The starting design is an 84-residue minibinder against the small subunit of acetolactate synthase from Campylobacter. No binding has been measured: every structure and outcome here is a computed prediction.

Target sequence: MKKKVIVLFVDNNPGVLARITLLFAQRGFNISSLTVSETCIENVSRISIVVDAKEEIITQVIKQSSKLVEVHCIHLPDETNMILKDLLLLKLYIKSCDRKKICLLADLYNAKMIDISDDSLILELVASPEIIDEYLEKMQEFEILEQTRTGITAMERGVVNFHCNL

Starting design: GQAALRRFLAEVVAEARRRYPRKRLKVVQLDPDEVEVEDALRALRAADSGDPNEVVLVGYRNGGRSHVLVLVDRRIFIFMAPRQ

Co-folded model of the target and the binder:
Amino acid sequence: MKKKVIVLFVDNNPGVLARITLLFAQRGFNISSLTVSETCIENVSRISIVVDAKEEIITQVIKQSSKLVEVHCIHLPDETNMILKDLLLLKLYIKSCDRKKICLLADLYNAKMIDISDDSLILELVASPEIIDEYLEKMQEFEILEQTRTGITAMERGVVNFHCNL
Amino acid sequence: GQAALRRFLAEVVAEARRRYPRKRLKVVQLDPDEVEVEDALRALRAADSGDPNEVVLVGYRNGGRSHVLVLVDRRIFIFMAPRQ
């Protein structure tokens, strides 16, 4: 199923995120990813939402989001011009015989070893969602103690910038 | 009302002129006091000439709130007027 990124710019009032997620839940939207970050404008947050690329779903996201007074801009980016990134932290149990293979796989994917102990290590990978999925598939042969992903953050290439000016 | 929409549309047009000083602006204001987003998007597509040097702006009212659709460089922004 193709995915669509929709970006909301919202006033960062108490409860705004809860109200947004409730509206989507009430409509049965399948949200693959939701990330929130502050912008350069005080009290304005950027929310990146990834949904199925069905026109009906996209239209409903627009309709429901626009009902919230805190939402002042919705951006539907050019999908052909997007940068999509995710951050993986992956904690592995280390067996001595596995160290070389783990290092080789980390190098192959440009993952960083950010913590090393006698019995464990933590790998960091910043990459597209597809690359992270591929990496995790290859790392399944090791004992994974813990993994976490931030979810997709997205930014359109070029000089497009309406996000902060209203 | 349509007066409020006209004022908000003018604000977004001014912003678009500042952001895209070299592009031509095409501005449409939809007359009904209640326009669904589907119909506003249809109006946006109908106004779109395909010219990369064009910005299309469509103002409409929905739910007592003024909205402006902006199509520029193949992306769509939807601006909503601040609450009172």
């Amino acid at each position: 199923m193709k995915k669509k990124v929709i970006v909301l710019f919202v006033d960062n009032n108490p409860g705004v995120l809860a109200r947004i997620t409730l509206l989507f839940a009430q409509r049965g939207f399948n949200i693959s990813s939701l990330t929130v970050s502050e912008t350069c404008i005080e009290n304005v947050s950027r929310i990146s939402i990834v949904v199925d690329a069905k026109e009906e779903i996209i239209t409903q996201v627009i309709k429901q989001s626009s009902k919230l007074v805190e939402v002042h801009c919705i951006h539907l980016p050019d999908e052909t011009n997007m940068i999509l990134k995710d951050l993986l932290l992956l904690k592995l149990y280390i067996k001595s015989c596995d160290r070389k293979k783990i290092c080789l796989l980390a190098d192959l994917y440009n993952a960083k070893m950010i913590d090393i102990s006698d019995d464990s290590l933590i790998l960091e990978l910043v990459a597209s969602p597809e690359i992270i999925d591929e990496y995790l598939e290859k790392m399944q042969e090791f004992e994974i103690l813990e993994q976490t992903r931030t979810g997709i953050t997205a930014m359109e290439r070029g000089v497009v910038n309406f996000h902060c000016n209203l | 009302g349509q007066a409020a929409l006209r004022r908000f549309l003018a604000e977004v047009v001014a912003e678009a002129r500042r952001r895209y000083p070299r592009k031509r602006l095409k501005v449409v204001q939809l007359d009904p006091d209640e326009v669904e987003v589907e119909d506003a998007l249809r109006a946006l597509r109908a106004a779109d000439s395909g010219d990369p040097n064009e910005v299309v702006l469509v103002g409409y009212r929905n739910g007592g709130r003024s909205h402006v659709l902006v199509l520029v460089d193949r992306r769509i922004f939807i601006f909503m007027a601040p609450r009172q």

The binder's fourth strand pairs with a target strand, with binder I76, I78 and M80 making backbone hydrogen bonds to target L76, I74 and H72. Binder F77, F79 and the first helix gather around target F162, while binder E36 and E38 form salt bridges with target K63. Each mutant is built on, and compared with, the best design so far, called the current lead.

## Mutant 1

Problem: Does I to V at position 78 push the binder's predicted affinity up or down?

Solution: Neither, it seems. Like isoleucine, valine in the fourth strand packs against target I62 and I74 and hydrogen-bonds to the I74 backbone. Binder V37 and L41 now also reach I62, perhaps compensating for the smaller side chain. The starting design remains the lead.

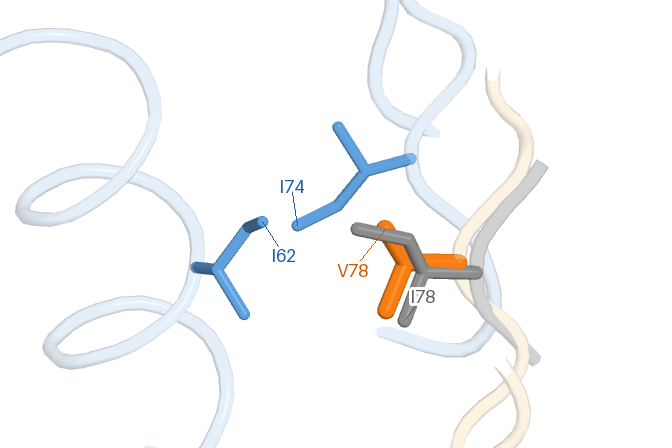
I to V at position 78 beside target I62 and I74, with the old side chain gray, the new one orange and target residues blue. Here and below, any dashes link polar atoms that lie close in one sampled model; some don't hold up in repeat predictions, and the text doesn't count them.

## Mutant 2

Problem: Is predicted binding enhanced by R to E at position 65?

Solution: No, it is essentially unaltered. The arginine, in the third strand, hydrogen-bonds to the backbone of target L68, V69 and V71, whereas glutamate finds no steady partner. Binder R83 gains a bond to the backbone of target S66, which may offset the loss. The mutation is not kept.

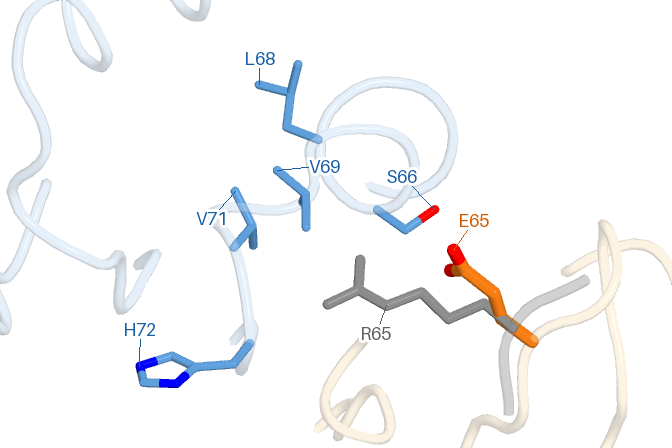
R to E at position 65, with target L68, V69 and V71.

## Mutant 3

Problem: Is the mutant with R to M at position 74 predicted to bind more poorly than the current lead?

Solution: No, about equally well, and the lead stays. Methionine in this loop still rests against target D78 but gives up arginine's salt bridge to it and hydrogen bond to target T80. Those polar links appear dispensable.

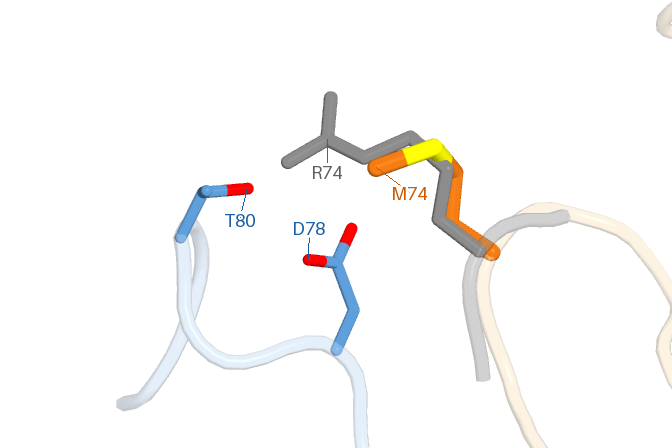
R to M at position 74, with target D78 and T80.

## Mutant 4

Problem: Do F to W at position 77 and M to I at position 80 make a better or a worse binder in the model?

Solution: A better one, which becomes the current lead. Tryptophan keeps phenylalanine's contacts with target H75 and F162, and its larger ring also reaches C73. Isoleucine loses methionine's packing on target V71, C73 and I74 but retains S66 and H72, including the backbone bond. Its branched shape generally suits strands. Either mutation, or both, could explain the gain.

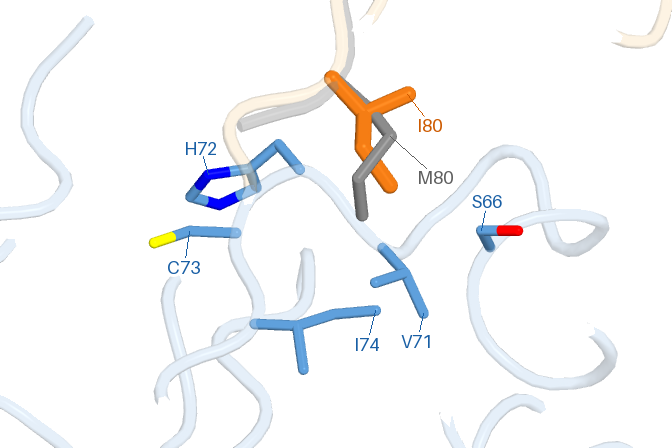
M to I at position 80, with target S66, V71, H72, C73 and I74.

## Mutant 5

Problem: Which way does R to Y at position 19 move the computed affinity?

Solution: Neither way appreciably, so the lead is unchanged. In the first helix, arginine hydrogen-bonds to the backbone of target N161 and packs against N161 and F162. Tyrosine lies against F162 and H163 instead, apparently an even trade.

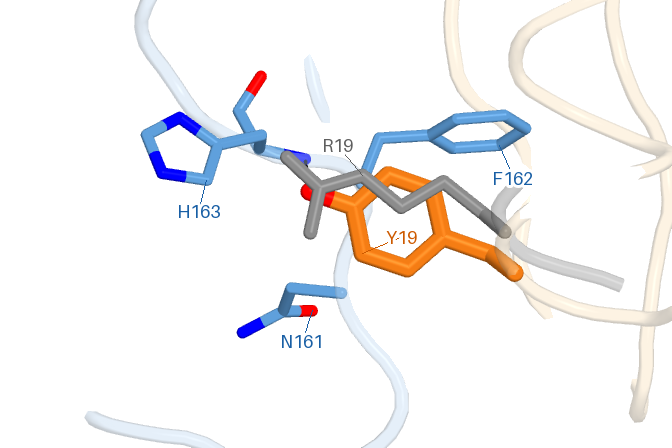
R to Y at position 19, with target N161, F162 and H163.

## Mutant 6

Problem: Does R to L at position 75 enhance modelled binding?

Solution: No, it diminishes it, and the mutation is dropped. Leucine, early in the fourth strand, keeps arginine's packing on target E156 and V160 and adds H75, P77 and D78, but the salt bridge to E156 goes. A purely nonpolar side chain may be ill suited to crowding these acidic and polar groups.

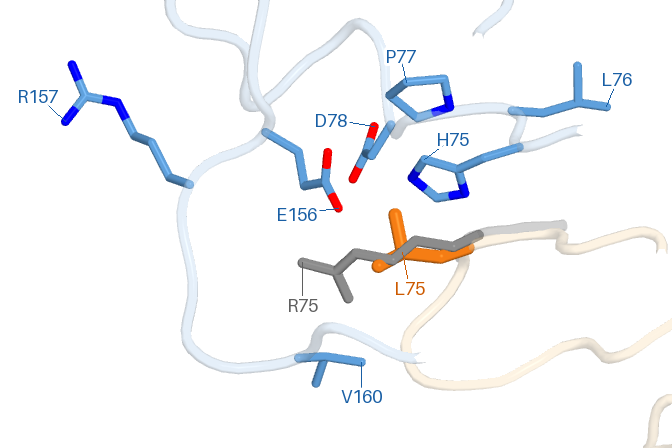
R to L at position 75, with target H75, P77, D78, E156 and V160.

## Mutant 7

Problem: With V to A at position 37 and E to R at position 38, is the binder expected to be poorer than the current lead?

Solution: Yes, poorer, and the pair is discarded. In the second helix, valine leans on target K63, while glutamate forms a salt bridge with it and packs against T59. Alanine only grazes target T59 and I62, and arginine only T59. Placing a positive charge near lysine is a plausible cause, though the lost valine packing may matter too.

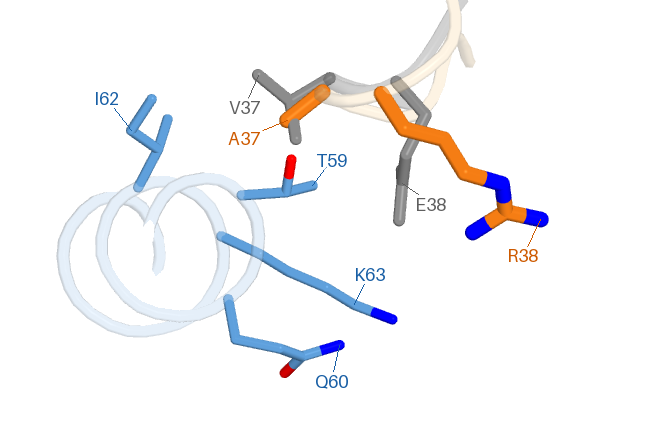
V to A at position 37 and E to R at position 38, with target T59, I62 and K63.

## Mutant 8

Problem: Would you expect a better or a worse binder from I to T at position 76 and I to P at position 80?

Solution: A worse one is predicted, so neither is kept. Threonine preserves the packing and backbone bond with target L76. Proline still touches target S66 but loses both packing and backbone bond with H72. Lacking an amide hydrogen, proline pairs poorly in strands, making it a likely but unproven cause.

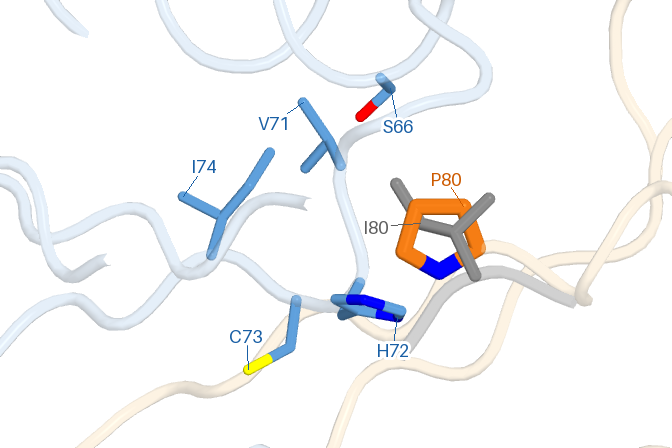
I to P at position 80, with target S66 and H72.

## Mutant 9

Problem: Do H to Q at position 67 and F to I at position 79 send predicted affinity up or down?

Solution: Down, and the lead stays. Position 67, in the third strand, only brushes target S66 with either residue. At 79, isoleucine retains target F162 and L166 but loses phenylalanine's contacts with C73 and C164. This suggests that the hydrophobic patch favors a large ring, although neither mutation is tested alone.

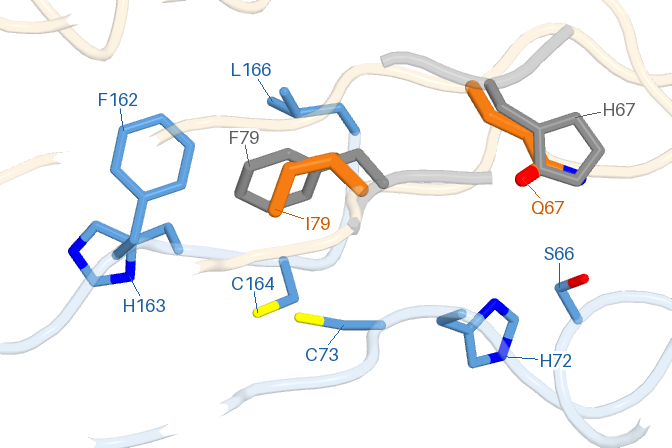
F to I at position 79 and H to Q at position 67, with target S66, C73, F162, C164 and L166.

## Mutant 10

Problem: Is computed binding enhanced by E to R at position 36 together with R to Q at position 65?

Solution: No, it is diminished, and both are dropped. Loop position 36 loses its salt bridge with target K63 and gains no lasting contact. Glutamine at 65 gives up arginine's bonds to the target backbone and merely skims S66. Since glutamate was tolerated at 65 earlier, the charge reversal near K63 is the likelier cause.

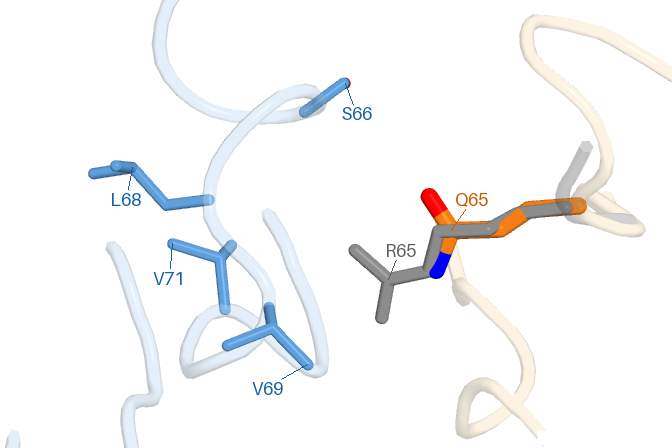
R to Q at position 65, with target S66, L68, V69 and V71.

## Mutant 11

Problem: Do E to D at position 38 and W to Y at position 77 give a poorer predicted binder than the current lead?

Solution: Yes, a poorer one, which is not kept. The shorter aspartate holds the salt bridge with target K63 but no longer packs against T59. Tyrosine stays on target H75 and F162 but loses C73. This pair alone cannot show which loss matters.

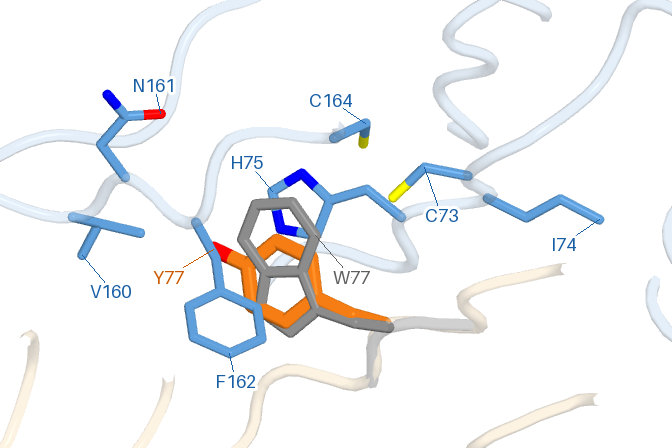
W to Y at position 77, with target C73, H75 and F162.

## Mutant 12

Problem: Does W to Y at position 77, on its own, make the modelled binder better or worse?

Solution: Neither; it stays comparable, and the lead keeps tryptophan. Tyrosine again loses target C73, but here it hydrogen-bonds to the backbone of F162. This points to aspartate at 38 as the previous mutant's weakness, and suggests that glutamate's length matters as well as its charge.

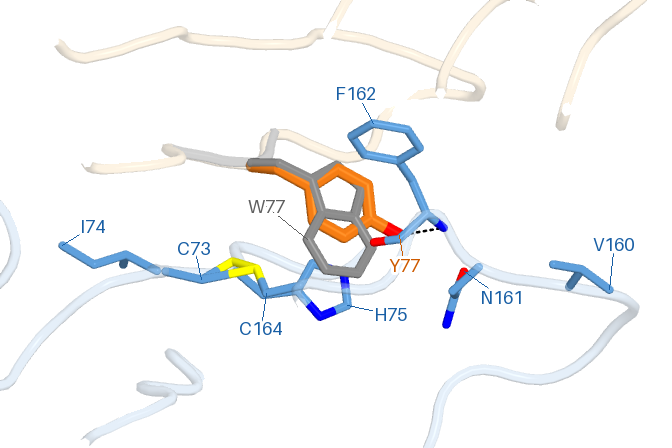
W to Y at position 77, with target C73, H75 and F162.

## Mutant 13

Problem: Does expected affinity rise or fall with L to Y at position 41 and V to L at position 70?

Solution: It falls, and neither is retained. Both original residues are at the fringe of the interface. Tyrosine in the second helix now packs against target I62, and leucine in the third strand against F162, while binder F79 loses target C164. The extra bulk may disturb neighboring packing, but the contacts offer no clear explanation.

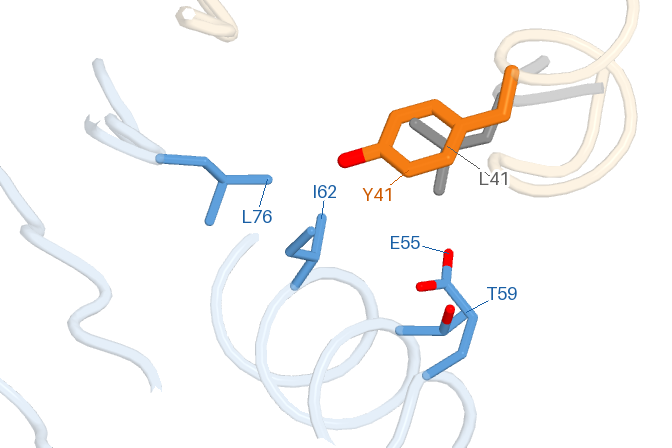
L to Y at position 41, with target T59 and I62.

## Mutant 14

Problem: Does R to S at position 75 enhance predicted binding?

Solution: Yes, and this mutant becomes the current lead. Serine replaces the salt bridge to target E156 and the packing on V160 with hydrogen bonds to H75 and E156, while nestling against P77 and D78. Leucine also lost the salt bridge but fared worse, so a small side chain that can hydrogen-bond seems to be what fits.

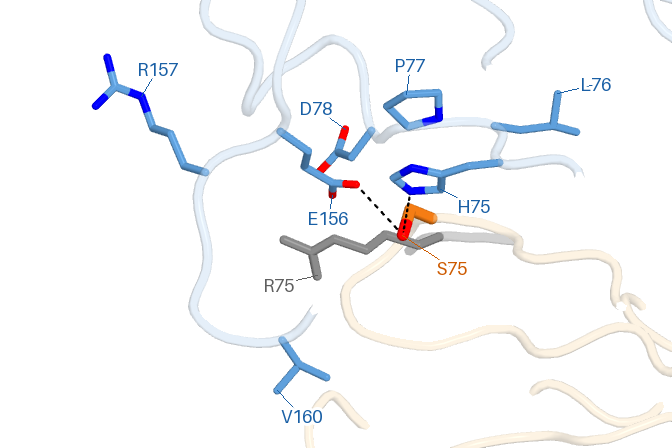
R to S at position 75, with target H75, P77, D78 and E156.

## Mutant 15

Problem: Is the mutant with R to M at position 65 and I to T at position 76 modelled as a poorer binder than the current lead?

Solution: Yes, poorer, so the lead stands. Methionine loses arginine's bond to the backbone of target L68, and threonine keeps its contacts with target L76. Binder I80 and R83 also lose packing on target H72 and V69, respectively. Threonine at 76 appears in mutant 8 too and may be too polar beside leucine, but it is never isolated.

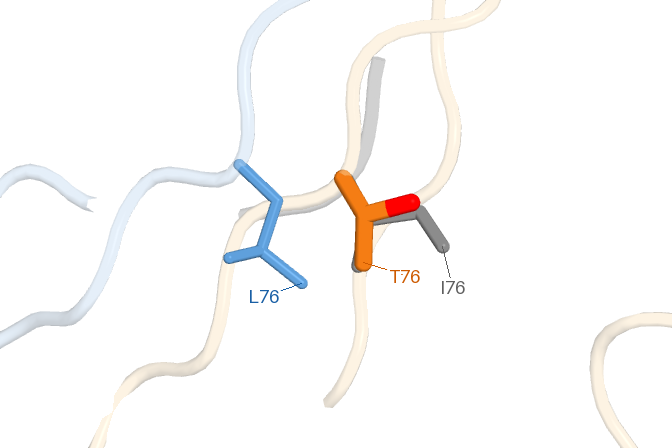
I to T at position 76, with target L76.

## Mutant 16

Problem: Is the binder predicted to become better or worse with R to G at position 74?

Solution: Neither; it remains comparable, and arginine stays. Glycine loses the packing and salt bridge with target D78, hardly reaching it. As with methionine, this side chain seems to contribute little.

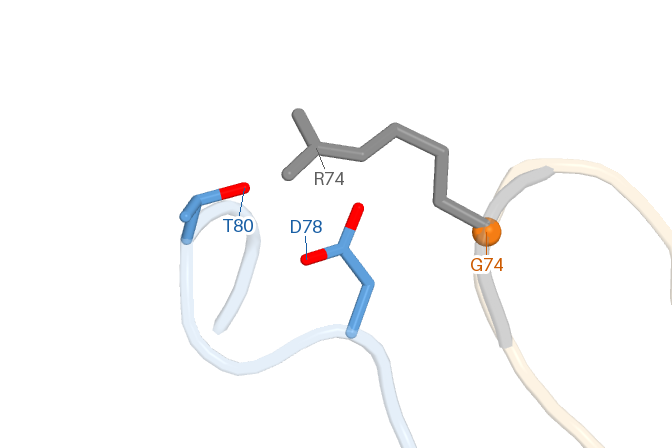
R to G at position 74, with target D78 and T80.

## The final design

The best design is mutant 14, carrying R to S at position 75, F to W at position 77 and M to I at position 80. It is predicted to bind far better than the starting design, with a confidently modelled interface.

Final sequence: GQAALRRFLAEVVAEARRRYPRKRLKVVQLDPDEVEVEDALRALRAADSGDPNEVVLVGYRNGGRSHVLVLVDRSIWIFIAPRQ

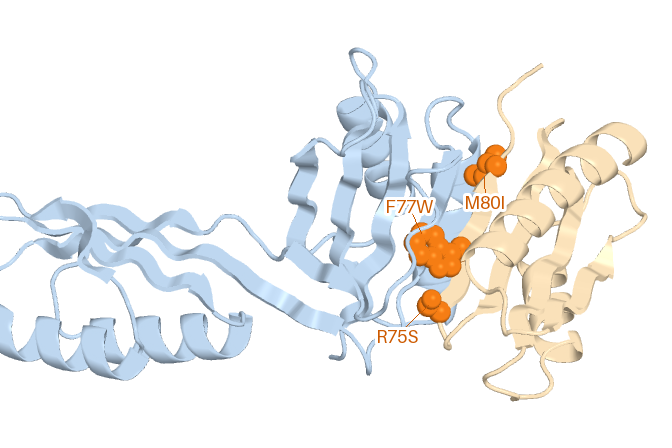
The whole final complex, with the target pale blue, the binder pale orange and side chains that differ from the start as orange spheres.

The predictions favor a binder whose positions 76, 78 and 80 pair with the backbone of target L76, I74 and H72 and carry branched hydrophobic side chains. They favor aromatic rings at binder 77 and 79 against target F162 and its neighbors, serine at binder 75 to hydrogen-bond with target H75 and E156, and glutamates at binder 36 and 38 facing target K63. Binder 19 and 74 appear tolerant.

They disfavor leucine at binder 75. On the less certain evidence of paired mutations, they also disfavor positive charge near target K63 and, in the binder, a shorter acid at 38, threonine at 76, loss of the ring at 79, proline at 80, and added bulk at 41 and 70.